Scientist: The target is a DUF1934 domain-containing protein from Pullulanibacillus, with this sequence: MESQITVDIRLKSEMKAADMPLERTLLHTKGLLNIKDDVYYLRYQEEVEGVGSAHHTIKIKGDEALILRRGPVALRQPLKLGESLEGTYKSPVGNMQTVTHMNKCLVNWQGSKKSGYFVLGYQLSMQGQAIGQFTLTFKLREAKQ

The starting design is a 63-residue minibinder: MEERLLEELAAYAFDGIDVVTVAEAFLKRYGRGDLSSEERRRSYRRVYRLLFRAFRRFRRRRR

The two are predicted to dock like this:
């Protein structure tokens, strides 16, 4: 990797599904940000007692992104601005094919400040049914060692 | 019974996409094929509400 930075991550996850009110969650954690040739790789973990560790990877290159999750569930969701792409999700109760239509992809990294944000927004469908709009906002800054 | 299983599944949700996808997988596996459109929508809302409620409880404990 050309550059690797330990970052504090503040992740805001917003979801508006069909008839449900807007749901919002916040996660504060630490992770690794690798930057090579304008490709951003953000990696972090979440530990859940009784379940195990989930390993998250967010890759962003221009107007394309990839959401990967490995662990108790598995997710591989490619994203491309303005396009519908298939992904796969494996869970304890079965597997699903997902379809996303990304409508927001913003990257702002200020190398001199070692801070920035990523925003990924997409519409999600499964089994031909529209599920909702999802927005991930990652606020990042270099972590203190 | 159903509520207990959904709460256990909520522990596998790390983000909104997990919640909705686990909900959809649950409904596909355990849902009844003879439901009307309205019955399906009520079932969807109930499952979603339970999973999101449980997920928020789990999220507060994770940091």
């Amino acid at each position: 990797m050309e550059s690797q930075i330990t970052v504090d991550i503040r992740l805001k996850s917003e979801m508006k599904a069909a008839d449900m009110p807007l749901e919002r969650t916040l996660l504060h954690t630490k992770g690794l940000l690798n930057i090579k040739d304008d490709v951003y790789y953000l990696r972090y973990q979440e530990e859940v007692e009784g379940v195990g560790s989930a390993h998250h990877t967010i890759k962003i290159k221009g107007d394309e992104a990839l959401i990967l999750r490995r662990g108790p569930v598995a997710l591989r969701q490619p994203l491309k601005l303005g396009e519908s792409l298939e992904g796969t999700y494996k869970s304890p109760v079965g597997n699903m094919q997902t379809v996303t239509h990304m409508n927001k992809c913003l990257v702002n990294w200020q190398g001199s400040k070692k801070s920035g944000y990523f925003v990924l927004g997409y519409q999600l469908s499964m089994q031909g049914q529209a599920i909702g709009q999802f927005t991930l906002t990652f606020k990042l800054r270099e972590a203190k060692q | 019974m159903e509520e207990r299983l959904l709460e256990e599944l909520a522990a596998y949700a790390f983000d909104g996409i997990d919640v909705v996808t686990v909900a959809e997988a649950f409904l596909k596996r355990y849902g009844r094929g003879d439901l009307s459109s309205e019955e399906r929508r009520r079932s969807y809302r109930r499952v979603y509400r339970l999973l999101f409620r449980a997920f928020r409880r789990f999220r507060r404990r994770r940091r």

What does the site look like?

Colleague: It is a largely hydrophobic surface of strands and loops, with some charged residues. Binder helix 1 touches the target loop carrying Pro92 and Val93. Helix 2 lies against target Tyr89, Met96, Leu124 and Met126, and its Asp18 forms a salt bridge with target Arg69. Helix 3 reaches target Met20, Glu23 and Glu46. All the structures and outcomes here are computed, by predicting each complex and assessing its interface, rather than measured.

Scientist: Taking that binder as the parent sequence, what happens with isoleucine 17 to leucine, aspartate 18 to valine and tyrosine 48 to valine?

Colleague: Predicted affinity falls sharply, and the mutant has no reliable placement. In the parent, Ile17 touches target Leu75, Tyr122 and Leu124, while Tyr48 meets target Met20. Valine cannot reproduce Asp18's salt bridge or its hydrogen bond to target Tyr89, which is one plausible cause.

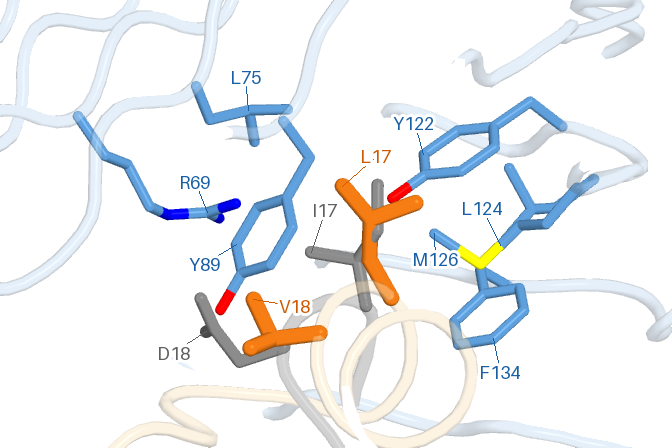
Isoleucine 17 to leucine and aspartate 18 to valine near target Arg69, Tyr89 and Tyr122, with old side chains gray, new ones orange and target residues blue. Here and below, any dashes link polar atoms that lie close in one sampled model; the text counts only contacts that most of the models share.

Scientist: What about threonine 21 to isoleucine, arginine 29 to leucine and arginine 41 to lysine?

Colleague: This mutant underperforms badly in silico. The parent's Thr21 sits against target Tyr89, Met96 and Met126, Arg29 meets target Val93, and Arg41 grazes target Asp19. Helix 2 becomes greasier, but without a dependable complex the cause stays unclear.

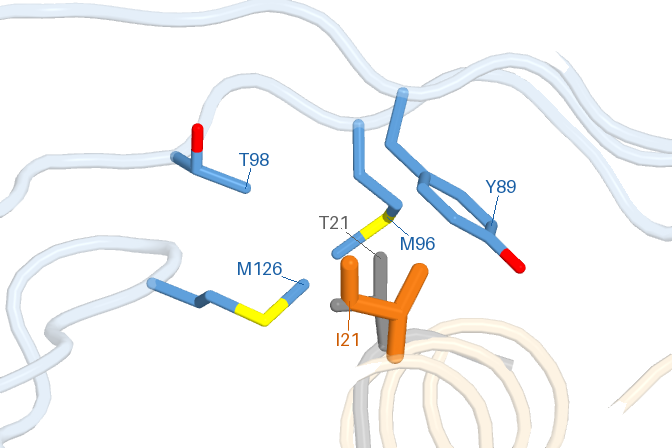
Threonine 21 to isoleucine beside target Tyr89, Met96 and Met126.

Scientist: And leucine 9 to methionine, aspartate 15 to threonine and phenylalanine 52 to methionine?

Colleague: Predicted affinity drops steeply, with no trustworthy arrangement. The parent's Leu9 touches target Val93, its loop residue Asp15 hydrogen-bonds to target Ser13, and Phe52 covers target Met15 and Glu23. Flexible methionines may fit less well, or the lost charge may matter.

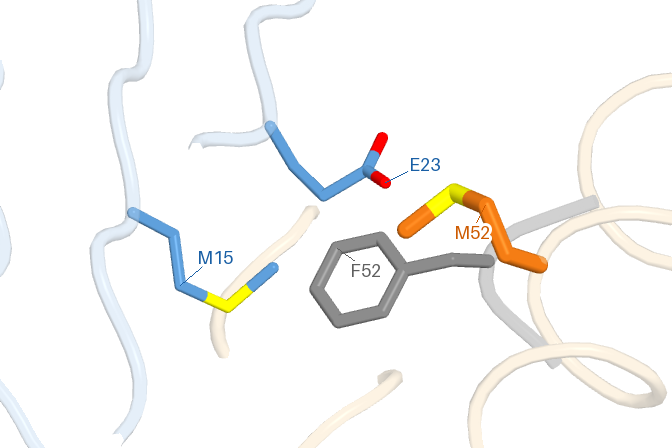
Phenylalanine 52 to methionine beside target Met15 and Glu23.

Scientist: In helix 3, how do arginine 56 to proline, arginine 59 to isoleucine and arginine 62 to glutamate fare?

Colleague: They underperform by a wide margin in silico, and the binder's position is uncertain. These arginines formed salt bridges with target Glu23 and Glu46. Proline probably also disrupts the helix, and the new glutamate could repel target Glu46.

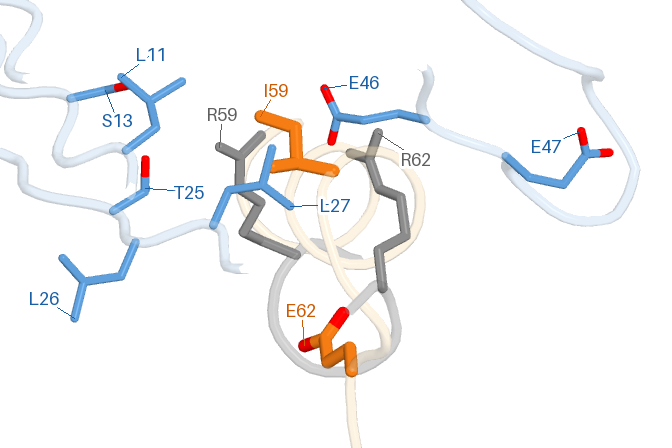
Arginine 59 to isoleucine and arginine 62 to glutamate, overlaid on the parent's pose near target Thr25 and Glu46.

Scientist: What comes of isoleucine 17 to glutamine, valine 22 to leucine and arginine 41 to glutamine?

Colleague: Predicted affinity rises sharply, and this becomes the parent sequence. Binder Gln17 keeps contact with target Tyr122 and Leu124, reaches Phe134, and hydrogen-bonds to Gln77 and Tyr122. The longer Leu22 rests on target Tyr89, which valine only brushed, while Gln41 has no lasting contact. An amide seems to satisfy polar groups within this greasy patch, though the gain belongs to the whole set.

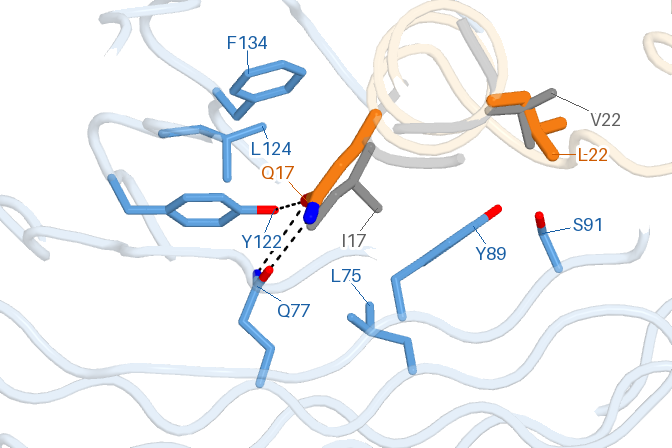
Isoleucine 17 to glutamine and valine 22 to leucine among target Gln77, Tyr89, Tyr122 and Phe134.

Scientist: From there, what about tyrosine 12 to phenylalanine, glutamine 17 to methionine and threonine 21 to phenylalanine?

Colleague: The mutant underperforms heavily in silico. Binder Phe12 keeps tyrosine's contacts with target Val51, Pro72, Val73 and Pro92, and Phe21 spreads to target Leu75, Thr98 and Leu124 while leaving Met96. Binder Met17 lacks glutamine's hydrogen bonds, a loss that may outweigh any added packing.

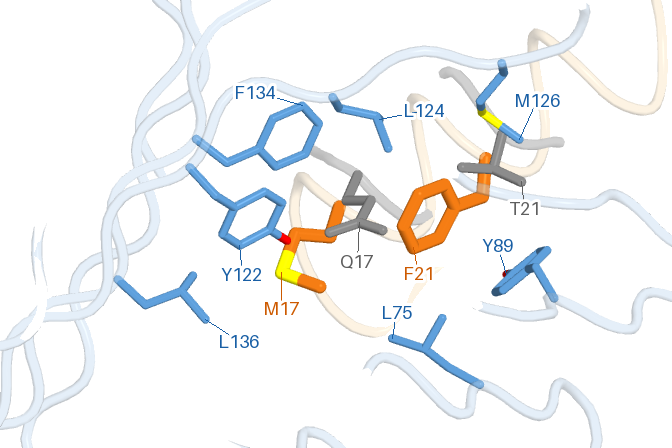
Glutamine 17 to methionine and threonine 21 to phenylalanine near target Tyr89, Tyr122 and Leu124.

Scientist: How about phenylalanine 14 to isoleucine, alanine 25 to leucine and phenylalanine 26 to methionine?

Colleague: Predicted affinity falls. In the binder's loop, Ile14 keeps target Val48 and meets Arg69 but loses Glu46, Ala54 and Val73. Neighboring Asp15 also loses its salt bridge to target Arg69. Binder Leu25 gains contacts around target Gly94, and Met26 stays marginal, so the missing ring at 14 is a likely cost.

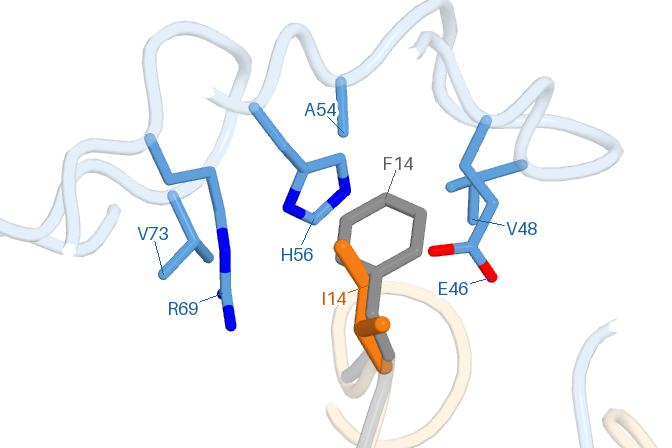
Phenylalanine 14 to isoleucine among target Glu46, Val48, Arg69 and Val73.

Scientist: And leucine 22 to valine, phenylalanine 26 to tyrosine and arginine 29 to lysine?

Colleague: There is a large fall in predicted affinity. Binder Val22 retreats from target Tyr89, Lys29 only skims target Val93, and Tyr26 remains peripheral. Binder Gln17 also loses its hydrogen bond to target Gln77. That suggests leucine's extra reach is useful.

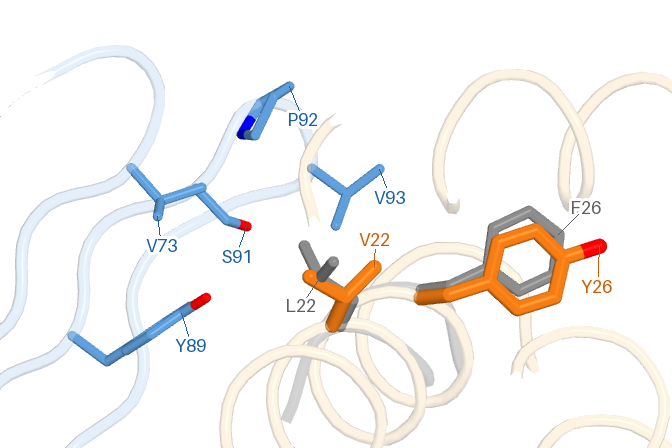
Leucine 22 to valine and phenylalanine 26 to tyrosine near target Tyr89, Ser91 and Val93.

Scientist: What do leucine 9 to valine, tyrosine 48 to glutamine and phenylalanine 55 to valine do?

Colleague: They underperform severely in silico. Binder Val9 keeps target Val93 but loses Pro92, and Val55 no longer reaches target Thr25, although Gln48 still meets target Met20. The smaller side chains appear to cover too little surface, despite new hydrogen bonds from binder Arg29 to the target's backbone.

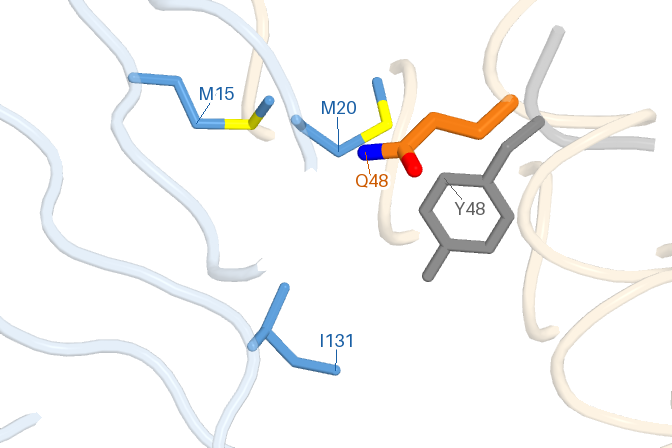
Tyrosine 48 to glutamine near target Met15, Met20 and Ile131.

Scientist: Suppose the substitutions are alanine 25 to lysine, lysine 28 to arginine and arginine 59 to lysine?

Colleague: Predicted affinity falls a long way, and no convincing complex emerges. The parent's Ala25 sits against target Met96, where a long, charged chain may be hard to accommodate. Its Lys28 makes only glancing contact, while Arg59 bonds to target Glu46 and the backbone of Leu26, a geometry lysine might not match.

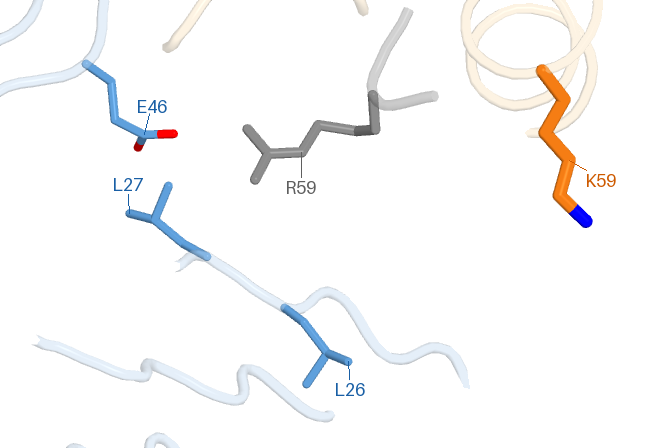
Arginine 59 to lysine, overlaid on the parent's pose beside target Leu26, Leu27 and Glu46.

Scientist: What about threonine 21 to tryptophan, glutamate 24 to methionine and arginine 59 to methionine?

Colleague: This mutant outperforms in silico and becomes the parent sequence. Binder Trp21 spans target Tyr89, Thr98, Thr100 and Leu124. Binder Met24 lies against target Met96 and Met126, where glutamate met Met126 and Ile131, and Met59 trades arginine's polar bonds for contact with target Thr25. Better hydrophobic coverage plausibly compensates for that trade and for Gln17's lost bond to target Gln77, but no substitution is isolated.

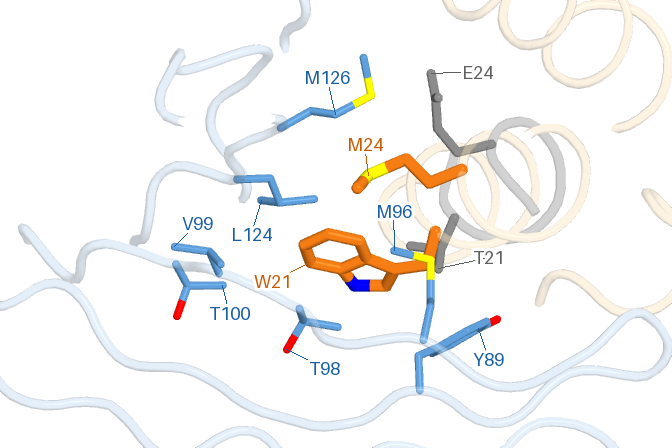
Threonine 21 to tryptophan and glutamate 24 to methionine among target Tyr89, Met96, Thr100 and Met126.

Scientist: How do glutamine 17 to valine, methionine 24 to asparagine and arginine 62 to tryptophan compare with that?

Colleague: They underperform greatly in silico, leaving the placement unresolved. Valine cannot keep Gln17's hydrogen bond to target Tyr122, and polar asparagine seems ill suited to the target's methionines. The effect of tryptophan, where Arg62 met target Val48, is unclear.

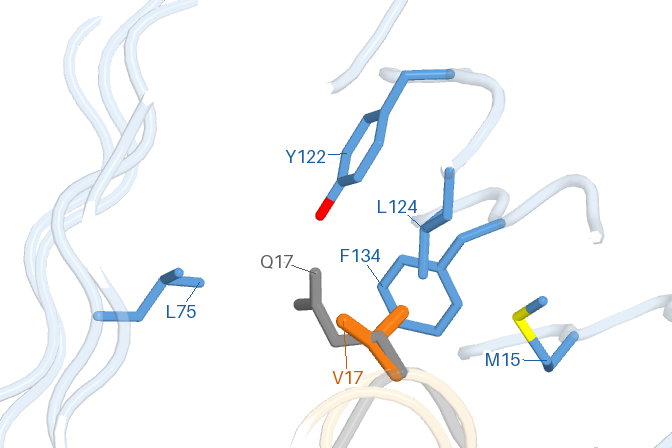
Glutamine 17 to valine, overlaid on the parent's pose near target Tyr122, Leu124 and Phe134.

Scientist: And glutamine 17 to methionine, arginine 29 to tryptophan and tyrosine 44 to tryptophan?

Colleague: Predicted affinity falls steeply. Binder Met17 touches target Tyr122, Phe134 and Leu136 but gives up the hydrogen bond. Binder Trp29 gains a hold on target Val93 and Gly94, while Trp44 keeps target Ile131 and loses Met126. Again, hydrophobic contact at 17 may be a poor exchange for the amide.

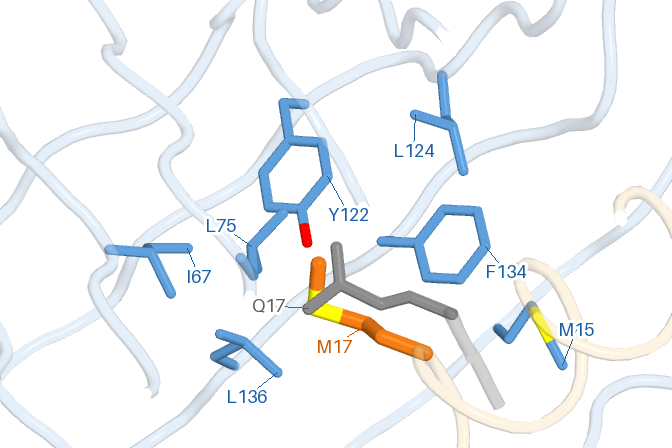
Glutamine 17 to methionine among target Tyr122, Phe134 and Leu136.

Scientist: What happens with tyrosine 44 to threonine, arginine 49 to methionine and phenylalanine 52 to lysine?

Colleague: In silico, the mutant badly underperforms the parent sequence. Binder position 44 lets go of target Met126 and Ile131, and positions 49 and 52 leave target Met20. Binder Lys52 gains a salt bridge to target Glu23 and a hydrogen bond to Pro21's backbone, but these apparently cannot replace helix 3's packing.

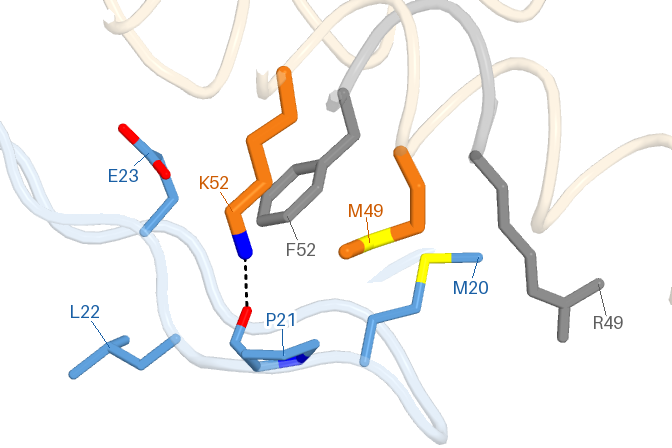
Phenylalanine 52 to lysine and arginine 49 to methionine beside target Met20, Pro21 and Glu23.

Scientist: How about phenylalanine 14 to proline, valine 20 to alanine and arginine 29 to alanine?

Colleague: Predicted affinity falls. Binder Pro14 picks up target His56 but loses Glu46 and Val48, and the salt bridge from binder Asp15 disappears. Binder Ala20 meets target Phe134 instead of Met15, Leu124 and Ile131, while Ala29 settles against target Val93. Shrinking 14 and 20 probably leaves the site less well filled.

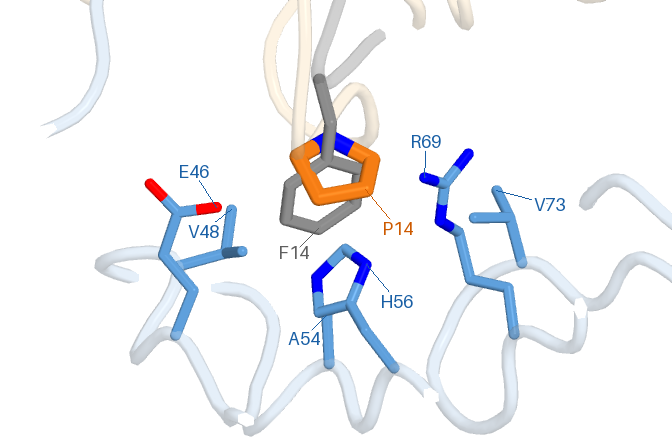
Phenylalanine 14 to proline near target Val48, Ala54, His56 and Arg69.

Scientist: What of aspartate 15 to leucine, alanine 25 to isoleucine and phenylalanine 52 to leucine?

Colleague: The fall in predicted affinity is large, with no credible docking. Leucine at 15 cannot pair with target Arg69, branched isoleucine may crowd target Met96, and position 52 loses the ring that covered target Met20, Pro21 and Glu23. Any of these could contribute.

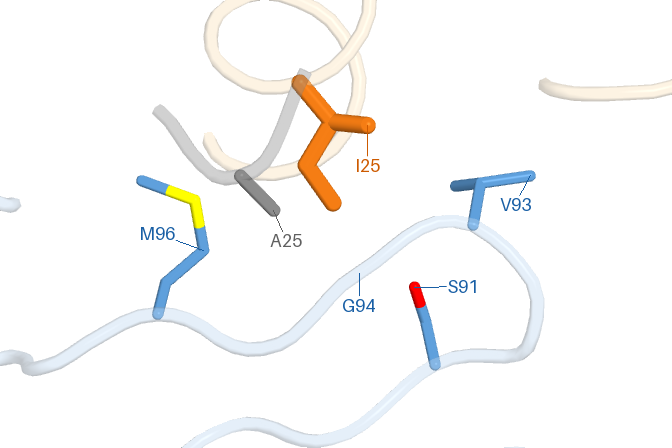
Alanine 25 to isoleucine near target Val93, Gly94 and Met96.

Scientist: And aspartate 18 to alanine, methionine 24 to isoleucine and arginine 40 to glutamate?

Colleague: This mutant strongly underperforms in silico, and the binder shifts. Its Ala18 loses the bonds to target Arg69 and Tyr89, and Glu40 drops arginine's contact with target Gln127. Binder Ile24 retains target Met96 and Met126 and adds Ile131, so the lost polar anchor at 18 seems a likelier cause.

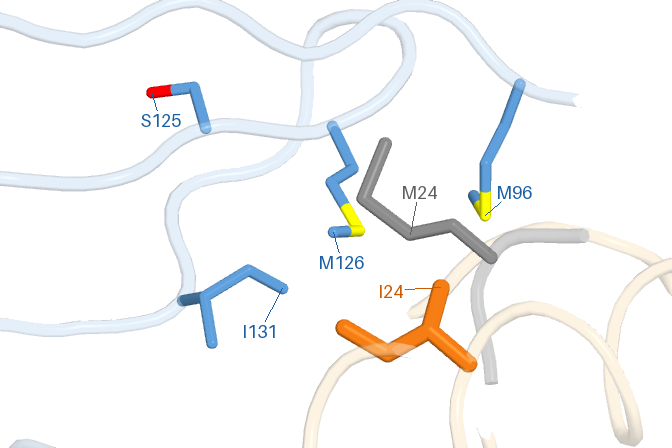
Methionine 24 to isoleucine beside target Met96, Met126 and Ile131.

Scientist: What follows from leucine 9 to glutamine, arginine 29 to valine and tyrosine 44 to glutamine?

Colleague: Predicted affinity falls sharply, and the complex is too uncertain to read. The parent's Arg29 is peripheral, but Leu9 covers target Pro92 and Val93, and Tyr44 covers target Met126 and Ile131. Glutamine is presumably a poor partner for either nonpolar patch.

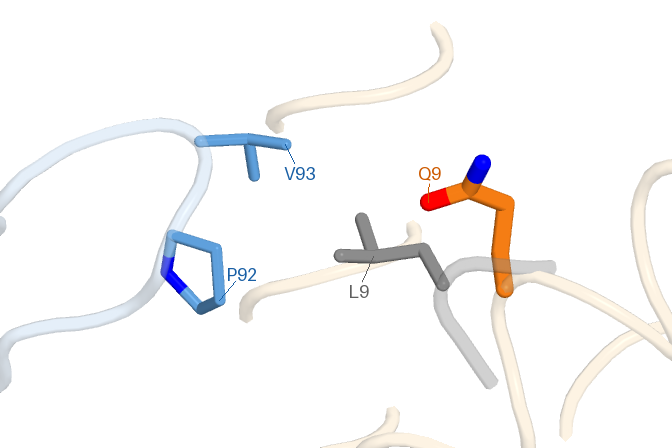
Leucine 9 to glutamine beside target Pro92 and Val93.

Scientist: And leucine 9 to glutamine with lysine 28 to methionine and methionine 59 to alanine?

Colleague: That also underperforms by far in silico, without a reliable placement. Methionine cannot make Lys28's hydrogen bond to the backbone of target Asn95, and alanine is unlikely to reach target Thr25. The recurrence of Gln9 casts suspicion on it without isolating it.

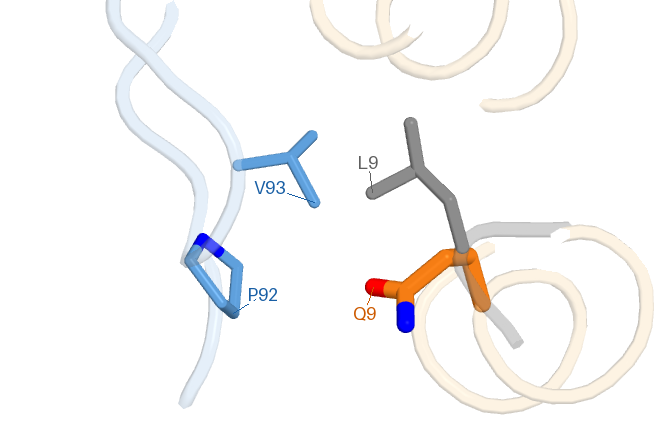
Leucine 9 to glutamine, with target Pro92 and Val93 alongside.

Scientist: Which design comes out best overall?

Colleague: The current parent sequence, which far outperforms the start in silico: MEERLLEELAAYAFDGQDVVWLAMAFLKRYGRGDLSSEERQRSYRRVYRLLFRAFRRFMRRRR

It carries isoleucine 17 to glutamine, threonine 21 to tryptophan, valine 22 to leucine, glutamate 24 to methionine, arginine 41 to glutamine and arginine 59 to methionine, and its interface is predicted with confidence.

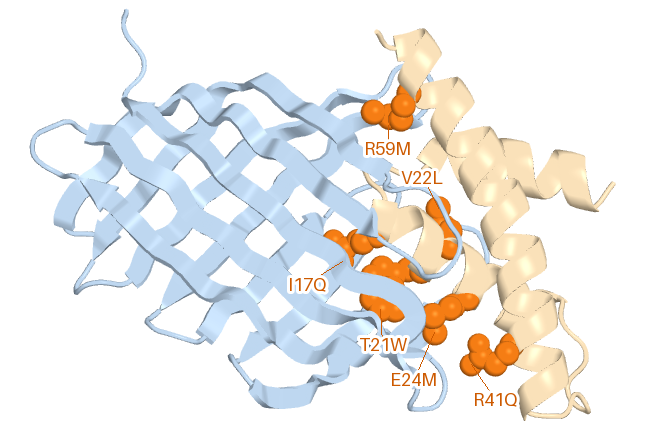
The whole final complex, with the target pale blue, the binder pale orange and side chains that differ from the start as orange spheres.

Scientist: So what does this target want from a binder?

Colleague: The substitutions come in groups, so preferences at single positions are inferences. The predictions favor a hydrophobic face on helix 2: Trp21 and Leu22 against target Tyr89, Val20 against target Leu124, and Met24 with a small Ala25 against target Met96. They also favor well-placed polar groups, with Gln17 bonding to target Tyr122, and Asp15 and Asp18 pairing with target Arg69.

Around that center, they favor Leu9 and Tyr12 by target Pro92, an aromatic Phe14 by target Val48 and Val73, and rings at 44, 48, 52 and 55 on helix 3, covering target Met126, Met20 and Glu23. They disfavor mutants that remove those aspartates, replace Gln17 with a hydrophobic residue, enlarge Ala25, or make the surrounding nonpolar side chains smaller or more polar.